# Side-chain swaps in a minibinder against protease inhibitor Inh

The target was the protease inhibitor Inh from Methylobacteriaceae.

Target sequence: MRIAEILTAAGLCLSLAASDAVAQGGLAGLQGAWLSGSEDCAEIFATGGKGPSFKKPVDIFAPAFIVAGNRLRTPQASCRIKAVKPDGDRQRLALDCANAVAGSQVGVLLSVQSDGSLRRYFNAHDTTGTQYKQCSR

Starting binder sequence: MSEREREVRKKVQKYLMQMSLFASREAKRAFSKALGYLDPEELERIYERYVSYLRSQGIVVVDDEEEEELFMRFFVSYARRRLR

This is the structural model for those sequences.
Amino acid sequence: MRIAEILTAAGLCLSLAASDAVAQGGLAGLQGAWLSGSEDCAEIFATGGKGPSFKKPVDIFAPAFIVAGNRLRTPQASCRIKAVKPDGDRQRLALDCANAVAGSQVGVLLSVQSDGSLRRYFNAHDTTGTQYKQCSR
Amino acid sequence: MSEREREVRKKVQKYLMQMSLFASREAKRAFSKALGYLDPEELERIYERYVSYLRSQGIVVVDDEEEEELFMRFFVSYARRRLR
């Protein structure tokens, strides 16, 4: 049975580990290049490099961010991820950010979806959010 | 500078950072265009106008993230009217 092969008995045991990786949050499921909406990954991110980066010249208005290690970068700002706290099925990140003008501490509420996409919620009451596709890891 | 003014300035700075990180392309473009015409003190006055508007409408904001979204929508709307 193909379902049994995909989930295999060993896979079911490892499914607990896989659930662990997704459900525990941390930064592992958040790594990569993320782009909102119907925009084209190739217009925003560079290809062929050692990990995700923005295509040059950088589109400063792109609704995009890159998570690499403990850092989150957008076209105009760079952040250090100071903390990741679970909030139900979501993860709340505390960010220490800087752009060309100023530094500030901001928060973001994220949820990794089962299909590998990511939703950013405006607050705990937001049930819709903004969907981001993963352009690369 | 008073304590209240310092707190307002911190909130405005936080909201502008949040917009630059996660706002839509349209909001980022509108925000960037508006900043080309405003100085920091005008931004603080816009925030105060926004707070006054909420109060006049009886709108109660219960958390910082909801306040941030409402401020960004108000600010983008203000910028669009200004640049008409």

Nothing was measured in a laboratory: all structures and effects on binding are model predictions.

## Gln18Ala/Leu21Glu

Binder Gln18 hydrogen-bonded to the backbone of target Gly107, while Leu21 rested against target Thr74, Cys79 and Cys97. The design was flagged as probably far looser than the baseline, here the starting binder. No reliable pose emerged. Burying a carboxylate in a largely nonpolar patch was a likely cost, as desolvating a charge is expensive.

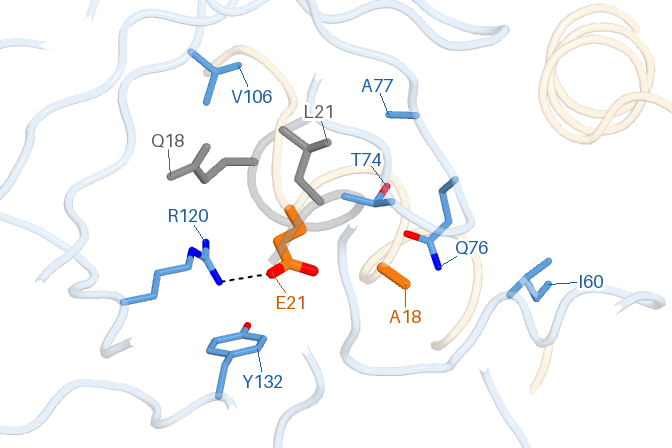
Leu21Glu/Gln18Ala near target Thr74, Ala77 and Val106, with old side chains gray, new ones orange and target residues blue. Each close-up shows one of several predicted models, with close polar atoms joined by dashes; the text goes by what most predictions agree on, which may be fewer bonds.

## Arg25Met/Arg29Lys

Binder Arg25 formed salt bridges with target Glu39 and Asp59 and lay against Phe61 and Pro63; Arg29 grazed Phe61. In summary, the prediction was a large setback. The binder could not be placed with confidence, plausibly because methionine offers nothing to those acidic side chains.

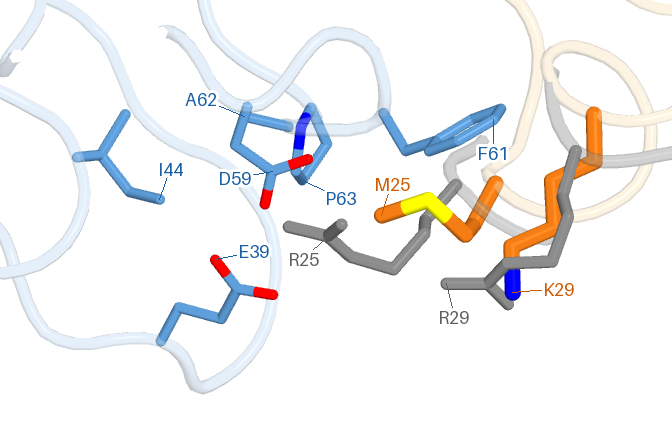
Arg25Met/Arg29Lys near target Glu39, Asp59 and Phe61.

## Gln18Ile/Asp63Tyr

These swaps replaced the binder's Gln18, bonded to target Gly107, and Asp63, which brushed target His125. The predicted effect on binding was neutral, so the baseline stayed. Ile18 leaned on target Val106, Tyr63 found no lasting partner, and binder Glu65 gained a backbone hydrogen bond to target Asn123. The Gln18 bond appeared replaceable.

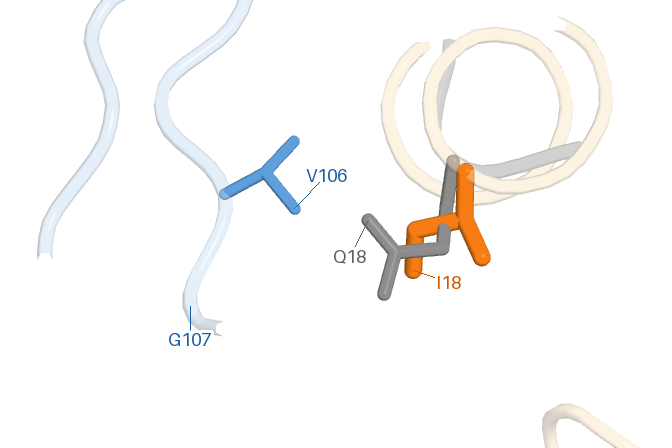
Gln18Ile beside target Val106 and Gly107.

## Met17Glu/Glu69Asn

Binder Met17 spread across target Cys97, Ala98, Asn99, Gly103, Ser104 and Val106, and Glu69 lay against target Phe122. This design was flagged as probably much looser, and its pose was uncertain. A charged group seemed a poor substitute for methionine's flexible, greasy chain on that uncharged surface.

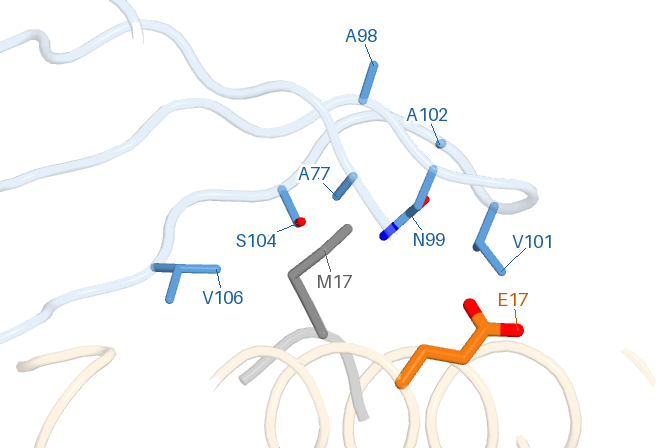
Met17Glu near target Ala98, Asn99, Ser104 and Val106.

## Ser20Asp/Glu69Pro

Binder Ser20 only skimmed target Thr74 and Asn99, while Glu69 contacted target Phe122. The computed verdict was an improvement, and both swaps entered the baseline. Asp20 hydrogen-bonded to Asn99, and Pro69 kept the Phe122 contact. Binder Gln18 gained target Val106, while Gln13 lost Ala102. Either the new bond or proline's nonpolar ring against the aromatic could have helped.

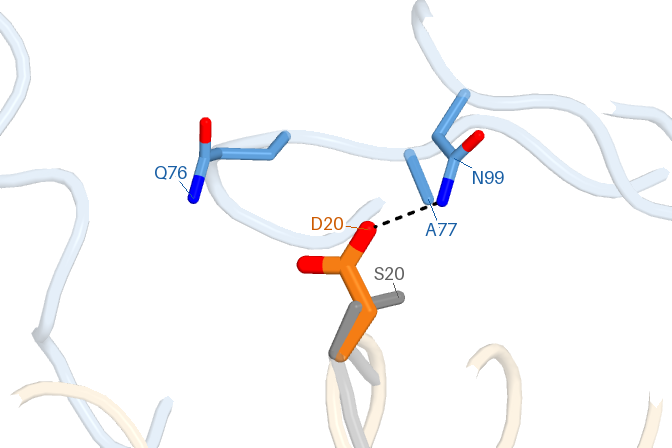
Ser20Asp beside target Gln76, Ala77 and Asn99.

## Gln13Lys/Lys28Leu

Binder Gln13 now just grazed target Ala102 and Ser104; Lys28 lay along target Phe61 and hydrogen-bonded to the Ala62 backbone. The prediction was strongly unfavorable, with no dependable pose. Leucine lacks lysine's reach and hydrogen-bonding tip, which may explain this, although the new charge at position 13 could also have mattered.

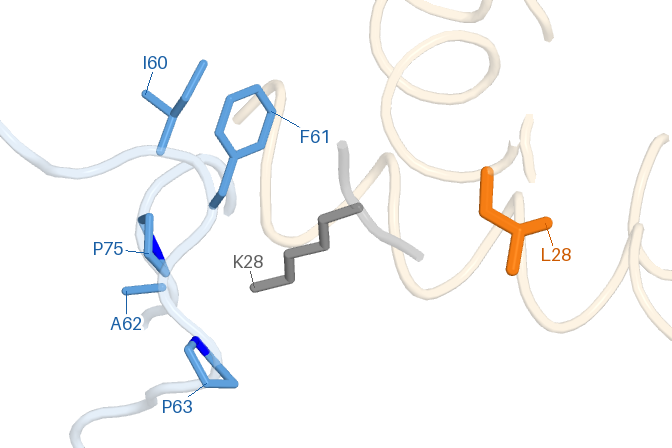
Lys28Leu, overlaid on the earlier design's pose, near target Phe61, Ala62 and Pro63.

## Leu21Ala/Glu66Asp

Both swaps shortened binder side chains: Leu21, against target Thr74, Cys79 and Cys97, and Glu66, against target His125. Binding was flagged as probably far looser, and no convincing complex formed in the model. Alanine presumably left a cavity. With the earlier glutamate, this suggested that position 21 needed nonpolar bulk.

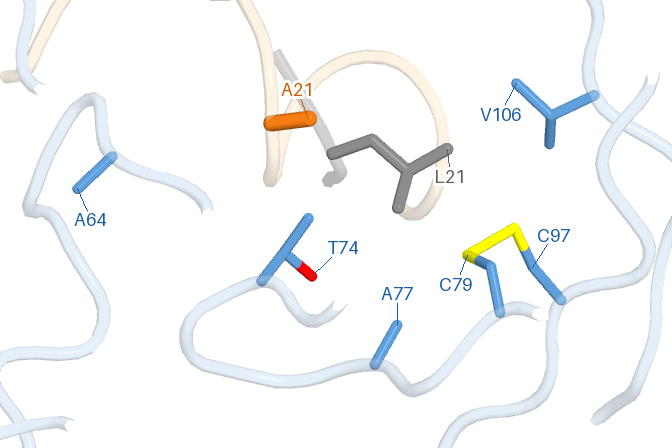
Leu21Ala facing target Thr74, Cys79 and Cys97.

## Phe22Asp/Arg25Lys

Binder Phe22 nestled among target Phe65, Leu72, Leu95, Val108 and Arg120, its backbone bonding to Arg120; Arg25 bridged target Glu39 and Asp59. The predicted result was a major setback, leaving the pose unresolved. Aspartate in a hydrophobic pocket could have sufficed to cause it, so whether lysine can replace Arg25 stayed open.

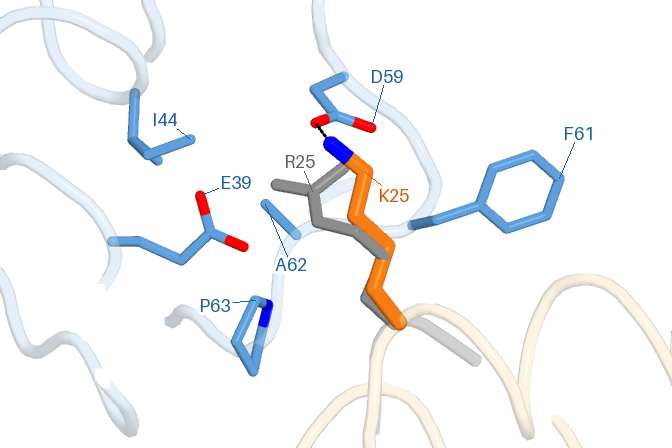
Arg25Lys near target Glu39, Asp59 and Phe61.

## Arg25Asn/Glu68Gln

Binder Arg25, partner of target Glu39 and Asp59, changed along with Glu68, which lightly touched target Phe122. The computed call was strongly unfavorable, without a trustworthy pose. Short, neutral asparagine cannot form salt bridges. Every replacement of Arg25 had fared badly, pointing to its long reach and guanidinium group, though none was tested alone.

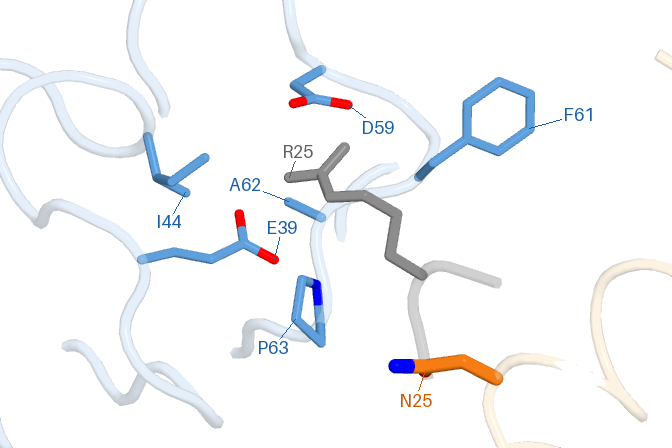
Arg25Asn, overlaid on the earlier design's pose, near target Glu39, Asp59 and Pro63.

## Ala23Gly/Arg73Lys

Binder Ala23, in the loop after the first helix, brushed target Pro63; Arg73 had no lasting target contact. The design was flagged as probably tighter and became the baseline. Gly23 still only brushed Pro63, and Lys73 stayed clear, so contacts did not explain the gain. Glycine may have eased the turn between Phe22 and Arg25.

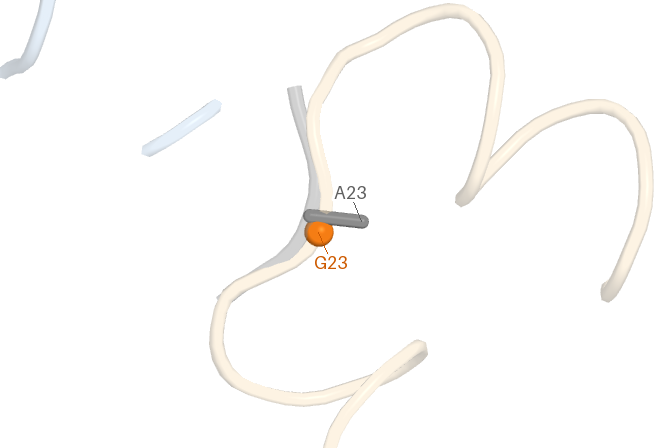
Ala23Gly, with no target residue close enough to draw.

## Tyr15Phe/Phe74His

Neither binder Tyr15 nor Phe74 made steady contact with the target. The predicted outcome was a setback. The replacements made none either, yet binder Gln18 lost its bond to target Gly107, and Glu65 lost its backbone bond and packing with target Asn123. Altered packing within the binder may have moved these interface residues.

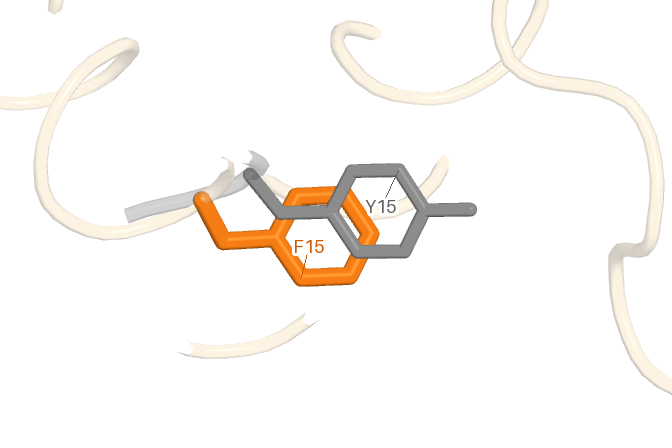
Tyr15Phe, with no target residue within drawing range.

## Gln18Glu/Ser32Tyr

Binder Gln18 touched target Val106 and bonded to Gly107, while Ser32 sat against target Phe61. The modelled effect on binding was neutral, and neither swap was kept. Glu18 merely grazed target Phe122, whereas Tyr32 covered Ile60 and Phe61. Binder Gln13 and Leu16 gained target Val101, and Asp20 gained a backbone bond to Thr74. However, binder Met17, Leu21 and Phe22 lost target Val106, Thr74 and Leu72, respectively. Gains and losses apparently cancelled.

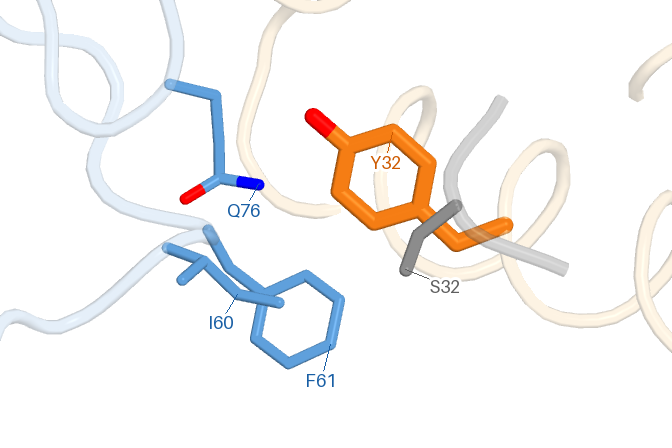
Ser32Tyr beside target Ile60, Phe61 and Gln76.

## Met17Leu/Arg82Leu

Binder Met17 covered target Cys97, Ala98, Asn99, Ser104 and Val106; Arg82 had no regular target partner. Binding was flagged as probably looser. Leu17 kept those contacts except Val106, and Leu82 reached target Val101. Despite some gains elsewhere, the binder's hydrogen bonds to target Gly107 and Asn123 disappeared. Branched leucine perhaps followed this surface less well than methionine.

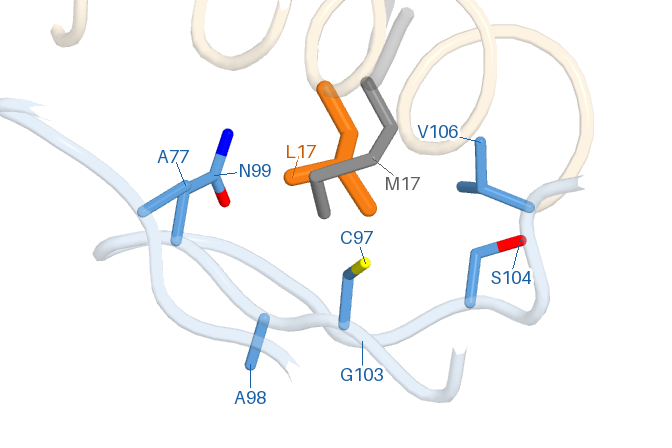
Met17Leu near target Cys97, Asn99, Ser104 and Val106.

## Met17Leu/Asp20Ser

Here the swap of binder Met17, which spanned target Cys97 to Val106, was paired with one at Asp20, bonded to target Asn99. The prediction amounted to a setback. Leu17 touched only target Ala100 and Val106, Ser20 skimmed Gln76, and binder Leu21 lost Cys97. Leucine again seemed unable to reproduce methionine's broad coverage.

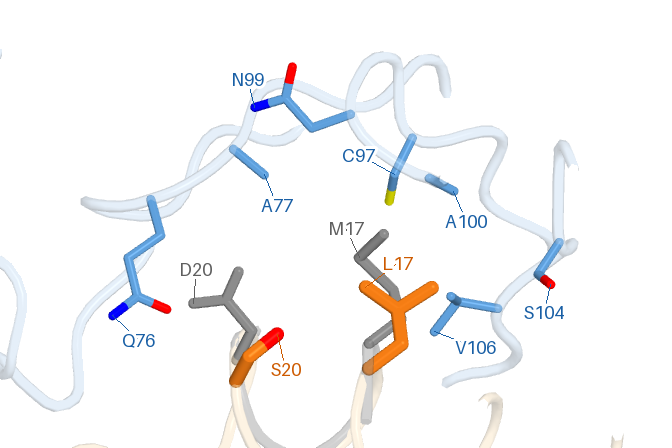
Met17Leu/Asp20Ser near target Gln76, Asn99, Ala100 and Val106.

## Asp20Ser/Leu83Phe

Binder Asp20 hydrogen-bonded to target Asn99, and Leu83, near the C-terminus, had no steady target contact. The computed call was favorable, and both swaps were carried forward. Ser20 bonded to Asn99 and, through a backbone hydrogen bond, to target Thr74; Phe83 stayed off the interface. Binder Gln13, Leu21 and Phe31 gained target Ala102, Ala77 and Gln76, respectively.

Since the starting binder also had serine here, the better seating probably depended on its surroundings. The result also cast suspicion on Met17Leu in the preceding design.

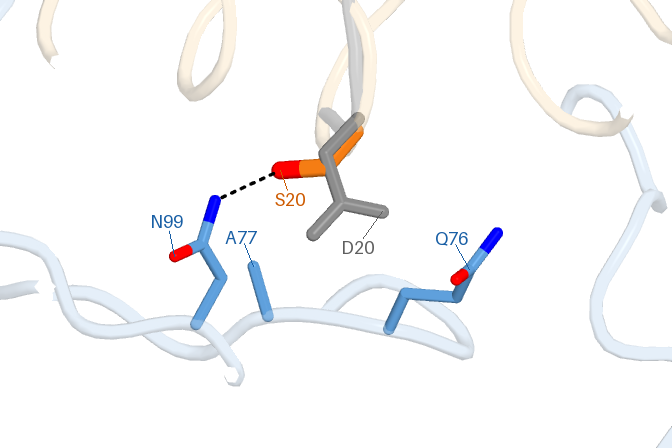
Asp20Ser beside target Gln76, Ala77 and Asn99.

## Leu16Lys/Ser20Pro

Binder Leu16 grazed target Asn99, and Ser20 bonded to target Thr74 and Asn99. The design was flagged as probably much looser. The pose shifted, with Pro20 against target Gln76 and Lys16 out of steady contact. Binder Leu21 took over target Val106 from Met17, while Gln13 lost Ala102 and Gln18 lost its Gly107 bond. Proline, lacking both a hydroxyl and a backbone NH, may have broken the bonds and distorted the helix.

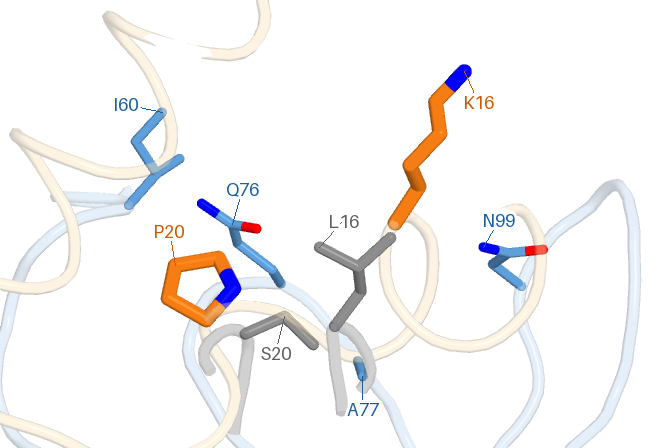
Ser20Pro/Leu16Lys near target Ile60, Gln76 and Asn99.

## Tyr78Leu/Arg82Leu

Binder Tyr78 and Arg82, both in the fourth helix, had no persistent target contacts. The predicted result was a large setback. Neither leucine engaged the target. Binder Leu21 gained target Val106, but Gln13 lost Ala102, Lys28 lost Ala62, and Ser20 lost its Thr74 bond. The effect was presumably indirect, through the fold supporting the interface.

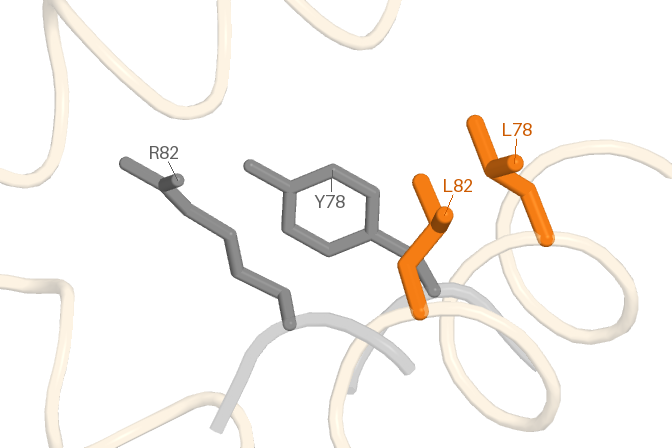
Arg82Leu/Tyr78Leu, with no target residue near enough to show.

## Glu68Gly/Pro69Met

Binder Glu68 brushed target Phe122, and Pro69 rested on it. The predicted effect on binding was unfavorable. Gly68 and Met69 kept similar contacts, but binder Gln18 and Glu65 lost their hydrogen bonds to target Gly107 and Asn123. Adding glycine while removing proline may have made this segment too flexible.

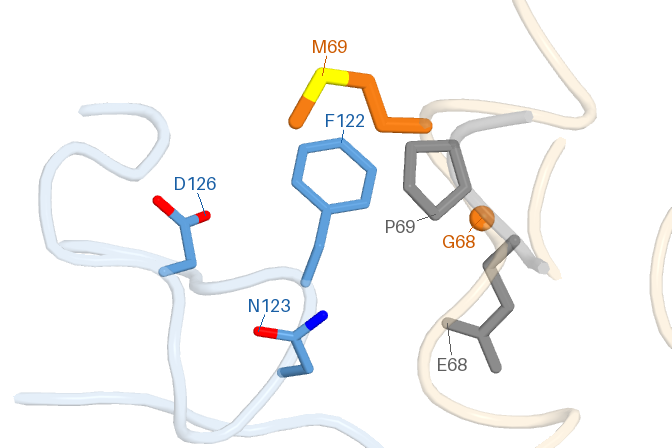
Pro69Met/Glu68Gly near target Phe122, Asn123 and Asp126.

## Lys14Met/Ser20Val

Binder Lys14 skimmed target Ser104, Gln105 and Val106, while Ser20 bonded to target Thr74 and Asn99. Binding was flagged as probably far looser, and the model settled on no clear pose. Valine's branched side chain cannot hydrogen-bond and may have crowded the site, though Lys14Met could have shared the blame.

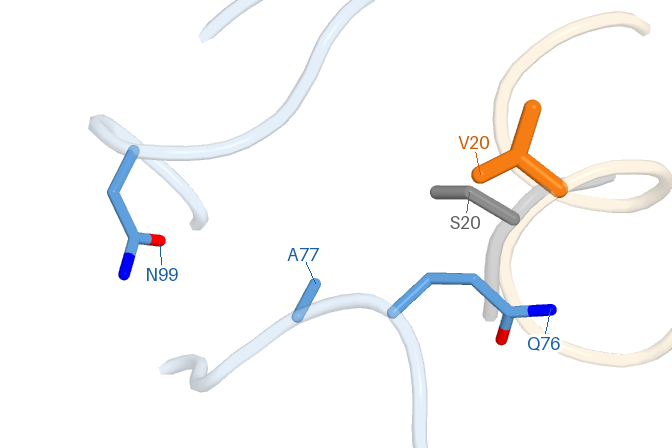
Ser20Val beside target Gln76, Ala77 and Asn99.

## The best design

The best design came from Asp20Ser/Leu83Phe. It differed from the start by Ala23Gly/Glu69Pro/Arg73Lys/Leu83Phe, with position 20 back at serine. It was predicted to bind far better than the start, with a confidently modelled interface.

Final binder sequence: MSEREREVRKKVQKYLMQMSLFGSREAKRAFSKALGYLDPEELERIYERYVSYLRSQGIVVVDDEEEEPLFMKFFVSYARRRFR

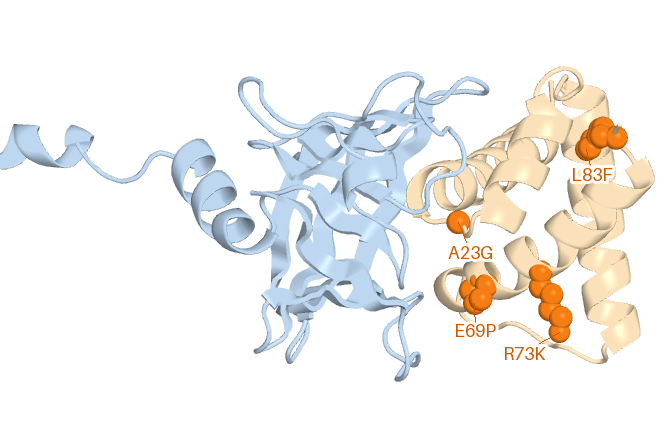
The final complex, with the target pale blue, the binder pale orange and side chains that differ from the start as orange spheres.

## What this target wants

The predictions favored a nonpolar core on the binder's first helix: flexible Met17 across target Cys97 to Val106, bulky Leu21 against Thr74, Ala77, Cys79 and Cys97, and aromatic Phe22 in the pocket of Phe65, Leu72, Leu95 and Val108. Position 20 suited a small polar residue able to bond to target Asn99, while position 18 was more forgiving.

On the second helix, they favored Arg25 paired with target Glu39 and Asp59, and Lys28 along Phe61. Binder Glu65 met target Arg92 and Asn123, and Pro69 lay on Phe122. Because all swaps came in pairs, these individual preferences remained inferences.

The predictions argued against acidic residues at binder positions 17, 21 and 22, leucine at 17 or 28, shrinking Leu21, replacing Arg25, and proline or valine at 20. They also urged care away from the interface, where swaps involving Tyr15, Phe74, Tyr78 and Arg82 accompanied weaker predicted binding.